Student: The target is a type II toxin-antitoxin system HicB family antitoxin from Pirellulaceae, possibly a single domain of it: MSYYVIIETDQGYTIAGVREGSNAETAAQEAGGVLIDDARYHTLEQALNVLSAMPSPFPSKAMG

The starting nanobody, numbered sequentially along its chain, is: QVQLVESGGGLVQAGGSLRLSCAASGRTDRIKYVGWFRQAPGKERDIVAAIMSGNGNTYYADSVKGRFTISRDNAKNTVYLQMNSLKPEDTAVYYCNALVRRPGSGEEYDSWGQGTQVTVSS

Co-folded model of the target and the binder:
């Protein structure tokens, strides 16, 4: 992956990896979500740290 | 310190299911996230899934989306990886990982379990 981005899905926030030669919008669409901002993380560890500080998942994820 | 113990690995036929467990002990209140990684022979250790301790957001590698589910039982300090529709390509040693913040300093470190073998036969 060339970099990672944070996306919002119906399951909550998550990370999409952007392949070399692709772009953040394509990666978000393939992962079933939308970009939340323009931030790019060069490592998965950086992205996981950011994800750990995001809000809790949407209520639809807890429908059980 | 945080200690991690994996269990639940084994031999399973393609199309089958396994549930891995990662039991955490010690300063589990300092865990930022728990992840599952896997390493096949001759390959790098790759992330499989992660769950955020404070907010419950999850992450899945593309190769496992829709087949694997990560979950947490806070009362037991245990994270699970439910692996369905297993493929021979899922054969690997699976490692539990936690990113932990040290008491006092706030310095971060990784804690790793010893790994559990998953073998998927065709």
């Amino acid at each position: 992956m060339s970099y990672y981005v944070i996306i919002e899905t119906d399951q909550g926030y998550t990370i999409a990896g952007v392949r070399e030669g692709s772009n953040a919008e394509t990666a978000a669409q393939e992962a079933g979500g939308v970009l939340i901002d323009d931030a790019r993380y060069h490592t998965l560890e950086q992205a996981l740290n950011v994800l750990s500080a995001m809000p809790s998942p949407f209520p639809s994820k807890a429908m059980g | 310190q945080v200690q991690l113990v994996e269990s639940g690995g084994g031999l399973v036929q393609a199309g089958g299911s396994l549930r891995l467990s990662c039991a955490a002990s010690g300063r589990t209140d300092r865990i930022k996230y728990v992840g599952w990684f896997r390493q096949a022979p001759g390959k790098e250790r790759d992330i499989v899934a992660a769950i955020m301790s404070g907010n419950g957001n999850t992450y899945y590698a593309d190769s496992v989306k829709g087949r694997f589910t990560i979950s947490r039982d806070n009362a037991k300090n245990t994270v699970y990886l439910q692996m369905n529709s297993l493929k021979p390509e899922d054969t690997a040693v699976y490692y539990c990982n936690a990113l932990v913040r040290r008491p006092g300093s706030g310095e971060e470190y990784d804690s790793w379990g010893q790994g559990t073998q998953v073998t998927v036969s065709s």

Tutor: All structures and binding effects here are model predictions, not experimental findings.

Student: What happens with R30S, in the binder's CDR1?

Tutor: Predicted affinity is far lower than for the starting design, our reference. R30 has no lasting contact with the target, yet with serine the model cannot place the binder reliably. The contacts don't explain this loss.

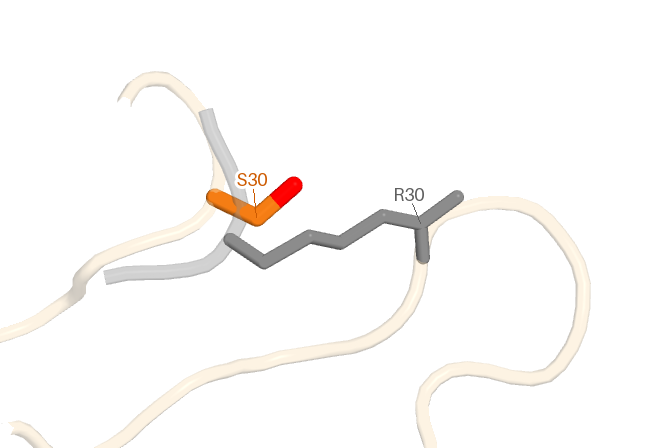
R30S, with no target residue close enough to draw; close-ups show the old side chain in gray, the new in orange and target residues in blue. These views use one predicted model apiece and draw its polar contacts as dashes; the description keeps to bonds found in a majority of the models.

Student: And E108L, in CDR3?

Tutor: This candidate has much lower predicted affinity. E108 only grazes the target's N49, and leucine leaves the binding arrangement uncertain. Glutamate can accept a hydrogen bond from an asparagine amide while leucine cannot, so that light contact may need a polar group.

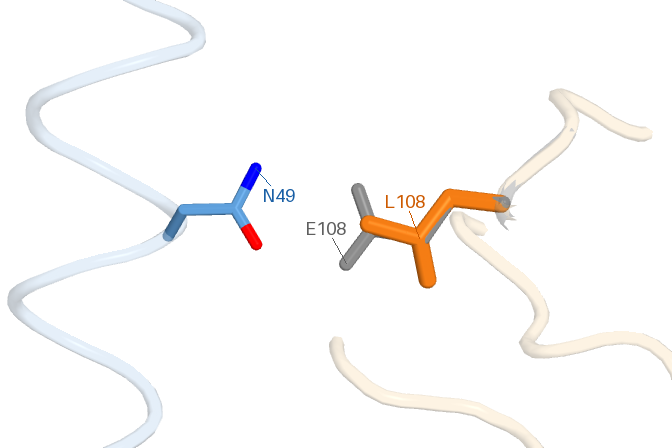
E108L overlaid on the reference pose, beside target N49.

Student: How does L99N fare, also in CDR3?

Tutor: It lowers predicted affinity sharply. L99 just brushes the target's N49, and with the smaller, polar asparagine no dependable complex emerges. So faint a contact offers little explanation.

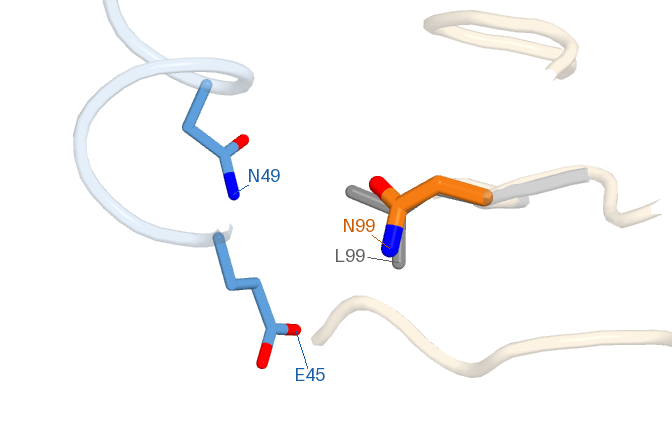
L99N overlaid on the reference pose, with target E45 and N49.

Student: What about Y33D, in CDR1?

Tutor: Predicted affinity is much lower. Y33 rests against L48 on the target's helix, whereas the aspartate version has no well-defined placement. Aspartate probably covers that leucine poorly, and it brings a negative charge near the target's E45.

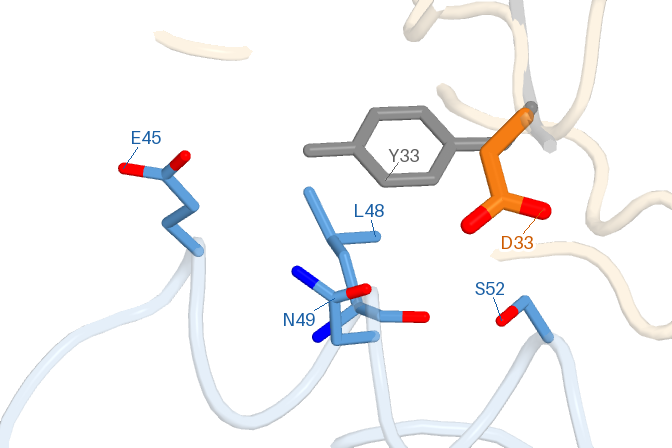
Y33D overlaid on the reference pose, with target E45, L48, N49 and S52.

Student: What does Y59V do in CDR2?

Tutor: It gives a far lower predicted affinity. Y59 lies against the target's I15 and L44, spanning a strand and a helix. With valine the model finds no convincing fit, perhaps because a short, branched side chain cannot cover that hydrophobic surface as a broad ring does.

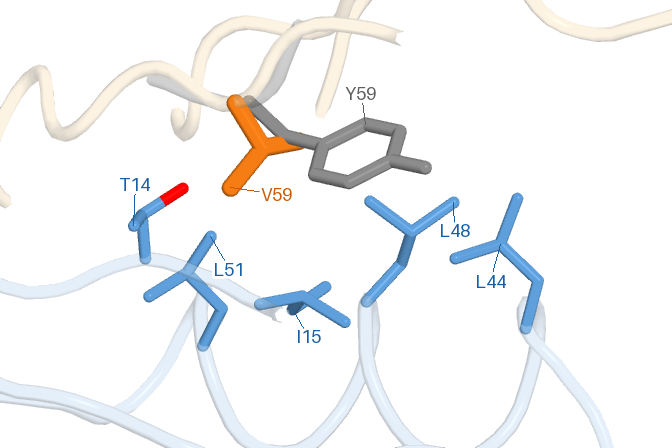
Y59V overlaid on the reference pose, with target T14, I15, L44, L48 and L51.

Student: How about E108Y?

Tutor: Predicted affinity ends up far below the reference. The glancing contact with target N49 gives way to an uncertain complex. Tyrosine's hydroxyl can form hydrogen bonds, so a polar group alone seems insufficient. Glutamate's charge or flexibility may count too.

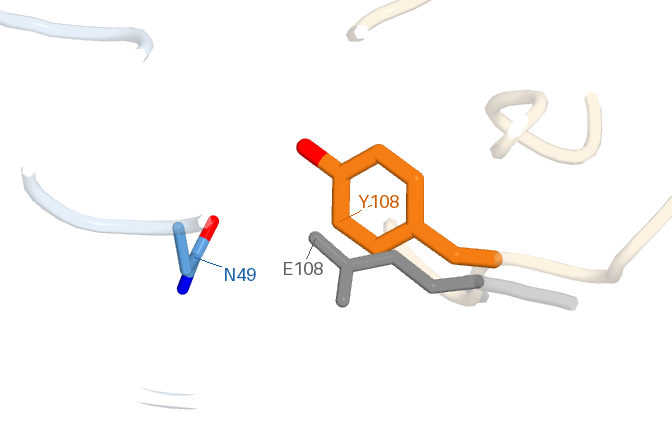
E108Y beside target N49.

Student: And E108I?

Tutor: Much lower predicted affinity again, with no trustworthy placement. Leucine, tyrosine and isoleucine differ in shape, but all remove the carboxylate near target N49 and add hydrophobic surface. That shared feature is a plausible cause.

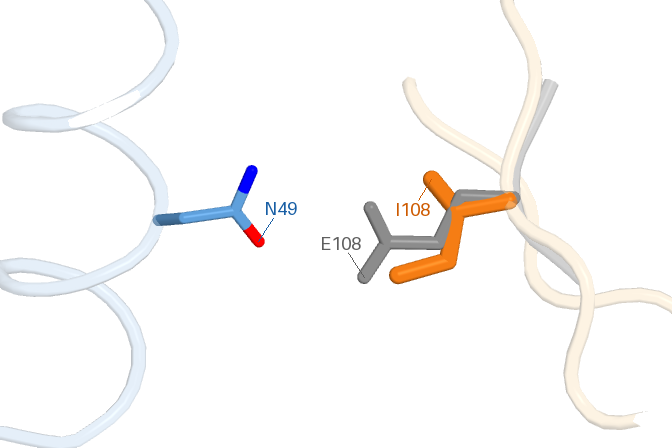
E108I overlaid on the reference pose, beside target N49.

Student: What comes of N55I, in CDR2?

Tutor: Predicted affinity is far lower. N55 hydrogen-bonds to the target's backbone at L51, S52 and M54, where the helix runs into a loop, and nestles against M54 and S56. Isoleucine's side chain cannot make such bonds, which probably explains why the model no longer settles on a complex.

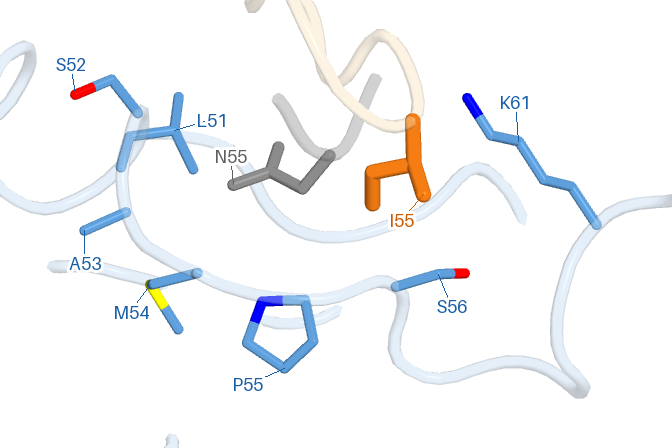
N55I with target L51, S52, A53, M54, P55 and S56.

Student: What is the effect of R101Q, in CDR3?

Tutor: Predicted affinity is higher, and this candidate becomes the reference. Neither arginine nor glutamine keeps a steady contact with the target, so the contacts don't account for the gain. Removing a positive charge might alter the loop's preferred shape, but that is conjecture.

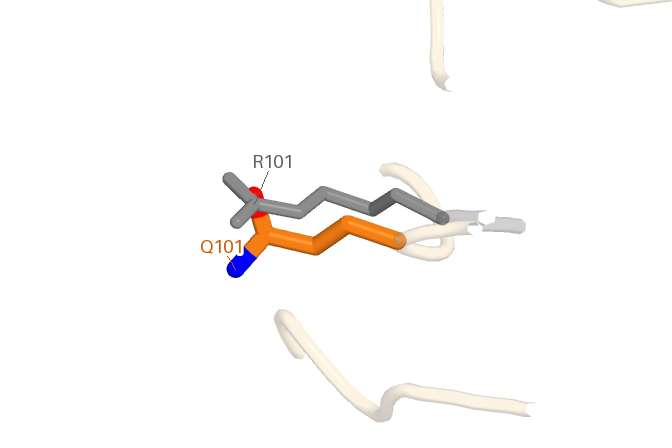
R101Q, with no target residue close enough to draw.

Student: With R101Q in place, what does Y33F do?

Tutor: Predicted affinity is about the same, so the reference keeps Y33. Phenylalanine leans on target L48 as tyrosine does, although a backbone hydrogen bond between binder N55 and target S56 disappears. Taken with Y33D, this suggests that the ring matters and the hydroxyl is dispensable.

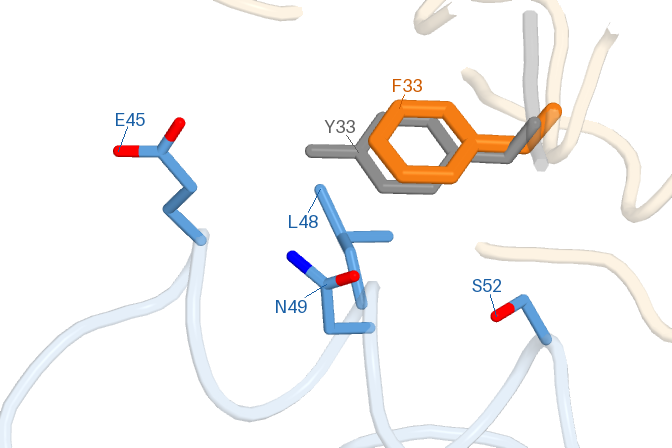
Y33F with target E45, L48, N49 and S52.

Student: What about L99N on this reference?

Tutor: Here it gives higher predicted affinity, and the reference becomes R101Q+L99N. Where leucine brushes target N49, asparagine lightly touches both E45 and N49. An amide may suit these polar neighbours, but that cannot be the whole story, since the same change is strongly unfavorable in the starting design. Its effect evidently depends on the residue at binder position 101.

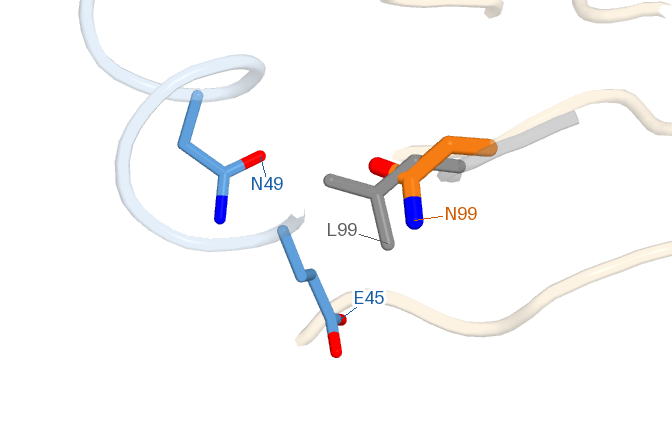
L99N with target E45 and N49.

Student: How does Y59I compare?

Tutor: Its predicted affinity is far lower. Isoleucine retains the contact with target I15 and picks up T14 and L48, but loses L44. Valine and isoleucine are both hydrophobic, so this site seems to need something more, probably tyrosine's reach and flat ring.

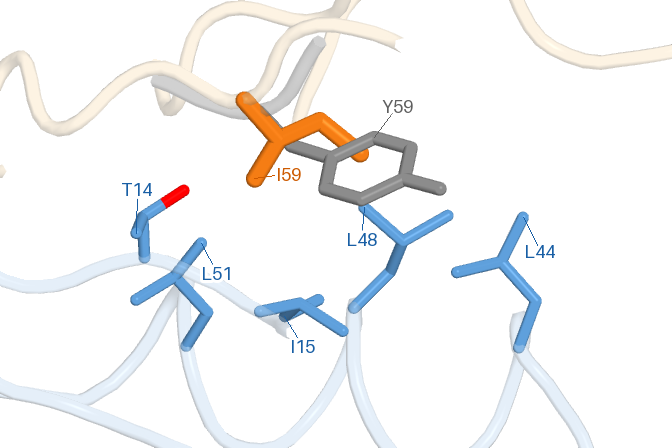
Y59I with target T14, I15, L44, L48 and L51.

Student: And G106S, in CDR3?

Tutor: Predicted affinity is essentially unchanged, and G106 stays. Neither residue engages the target consistently, and the loop appears to tolerate a small side chain here.

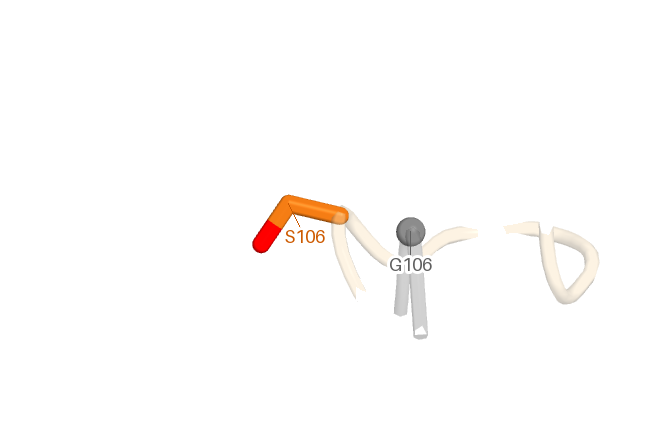
G106S, with no target residue close enough to draw.

Student: What happens with N99R?

Tutor: The candidate is roughly level with the reference in predicted affinity, so N99 remains. Arginine replaces the light contacts to target E45 and N49 with a salt bridge to E45. The cost of stripping water from the charges and restraining a long side chain may cancel the benefit.

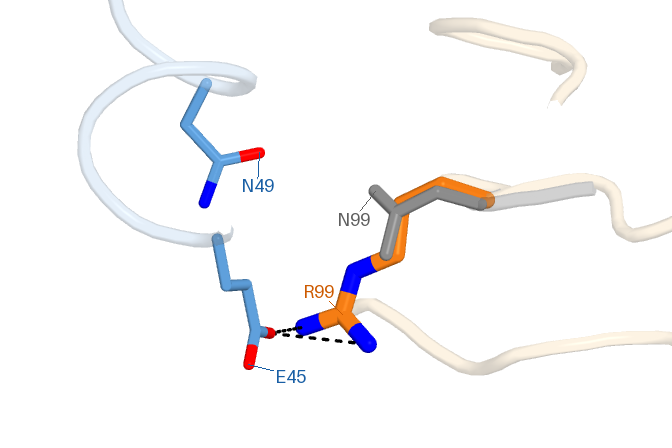
N99R with target E45 and N49.

Student: What about M52L, in CDR2?

Tutor: Predicted affinity is much lower. Both side chains sit against the target's L51 and S52, so the list of partners doesn't explain it. Methionine is unbranched and flexible, and may follow the helix surface more closely than leucine can.

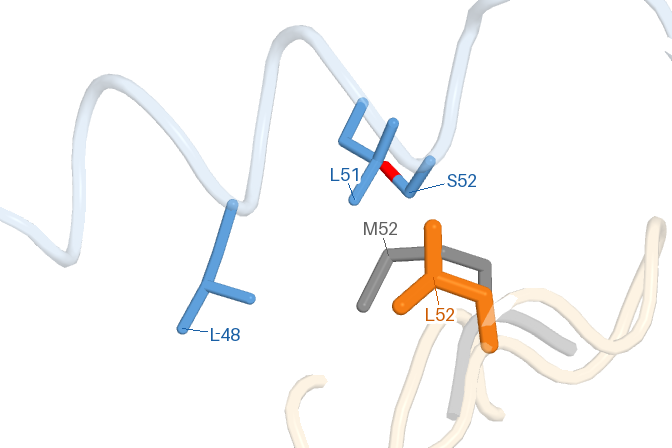
M52L with target L48, L51 and S52.

Student: And T58M, in the same loop?

Tutor: It makes little difference to predicted affinity, and the reference keeps T58. Both residues hydrogen-bond to the target's T14 through their own backbone, which probably leaves the side chain some freedom.

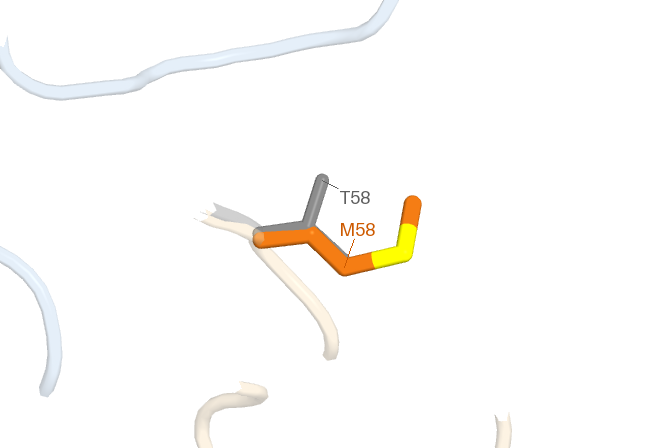
T58M, with no target residue close enough to draw.

Student: How does N55E turn out?

Tutor: Far lower predicted affinity results. Glutamate touches the target's P55 and S56, but the hydrogen bonds to the backbone of L51, S52 and M54 are gone. A new contact between binder K32 and target S52 does not compensate. Helix ends like this one expose carbonyl oxygens, and neither glutamate nor isoleucine has a side-chain donor for them, which likely explains both results.

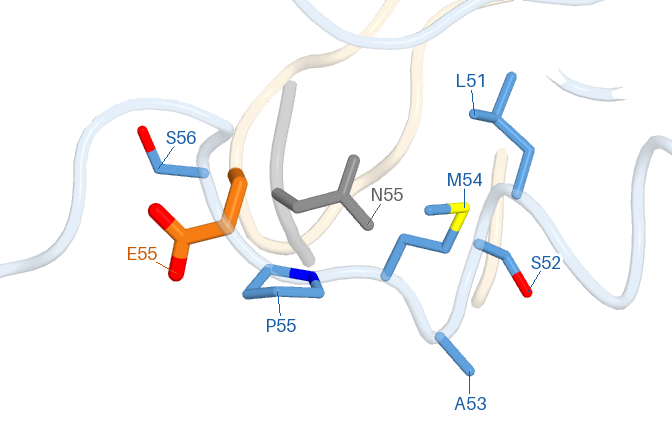
N55E with target L51, S52, A53, M54, P55 and S56.

Student: Which design is best overall?

Tutor: R101Q+L99N, with far higher predicted affinity than the start and a confidently modelled interface. Its sequence is: QVQLVESGGGLVQAGGSLRLSCAASGRTDRIKYVGWFRQAPGKERDIVAAIMSGNGNTYYADSVKGRFTISRDNAKNTVYLQMNSLKPEDTAVYYCNANVQRPGSGEEYDSWGQGTQVTVSS

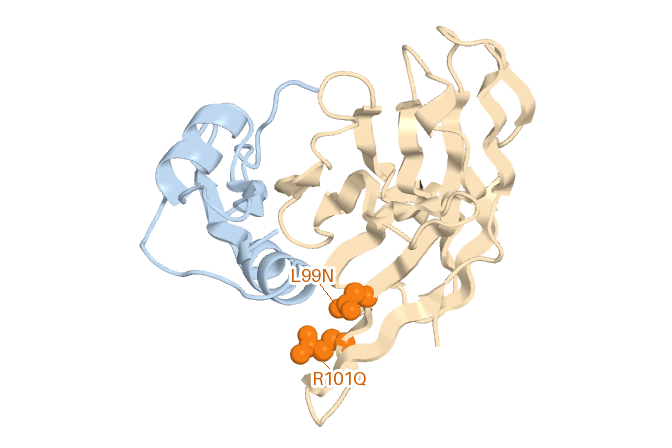
The final complex, with the target in pale blue, the binder in pale orange and the side chains changed by R101Q+L99N as orange spheres.

Student: So what does this target want from a binder?

Tutor: The predictions favor an interface carried largely by CDR2: asparagine at 55 to bond with the backbone at the end of the target's helix, methionine at 52 against target L51 and S52, and tyrosine at 59 across target I15 and L44. Binder position 58 works through its backbone and accepts threonine or methionine. In CDR1, position 33 suits an aromatic ring over target L48.

Other contacts persist but are untested by any change. Binder N57 hydrogen-bonds to the backbone of target Y13 and P55, binder K32 bonds to target N49, and framework I47 meets target L44.

In CDR3, the predictions favor glutamine at 101, together with asparagine or arginine at 99. They also favor keeping E108, which hydrogen-bonds to target N49 in the final design, although it and binder D110 lie near the like-charged target E45.

They argue against branched aliphatic replacements at binder positions 52 and 59, losing the amide at 55, aspartate at 33, and hydrophobic residues at 108. R30S, and L99N without R101Q, are also disfavored, so even positions with little or no target contact need care.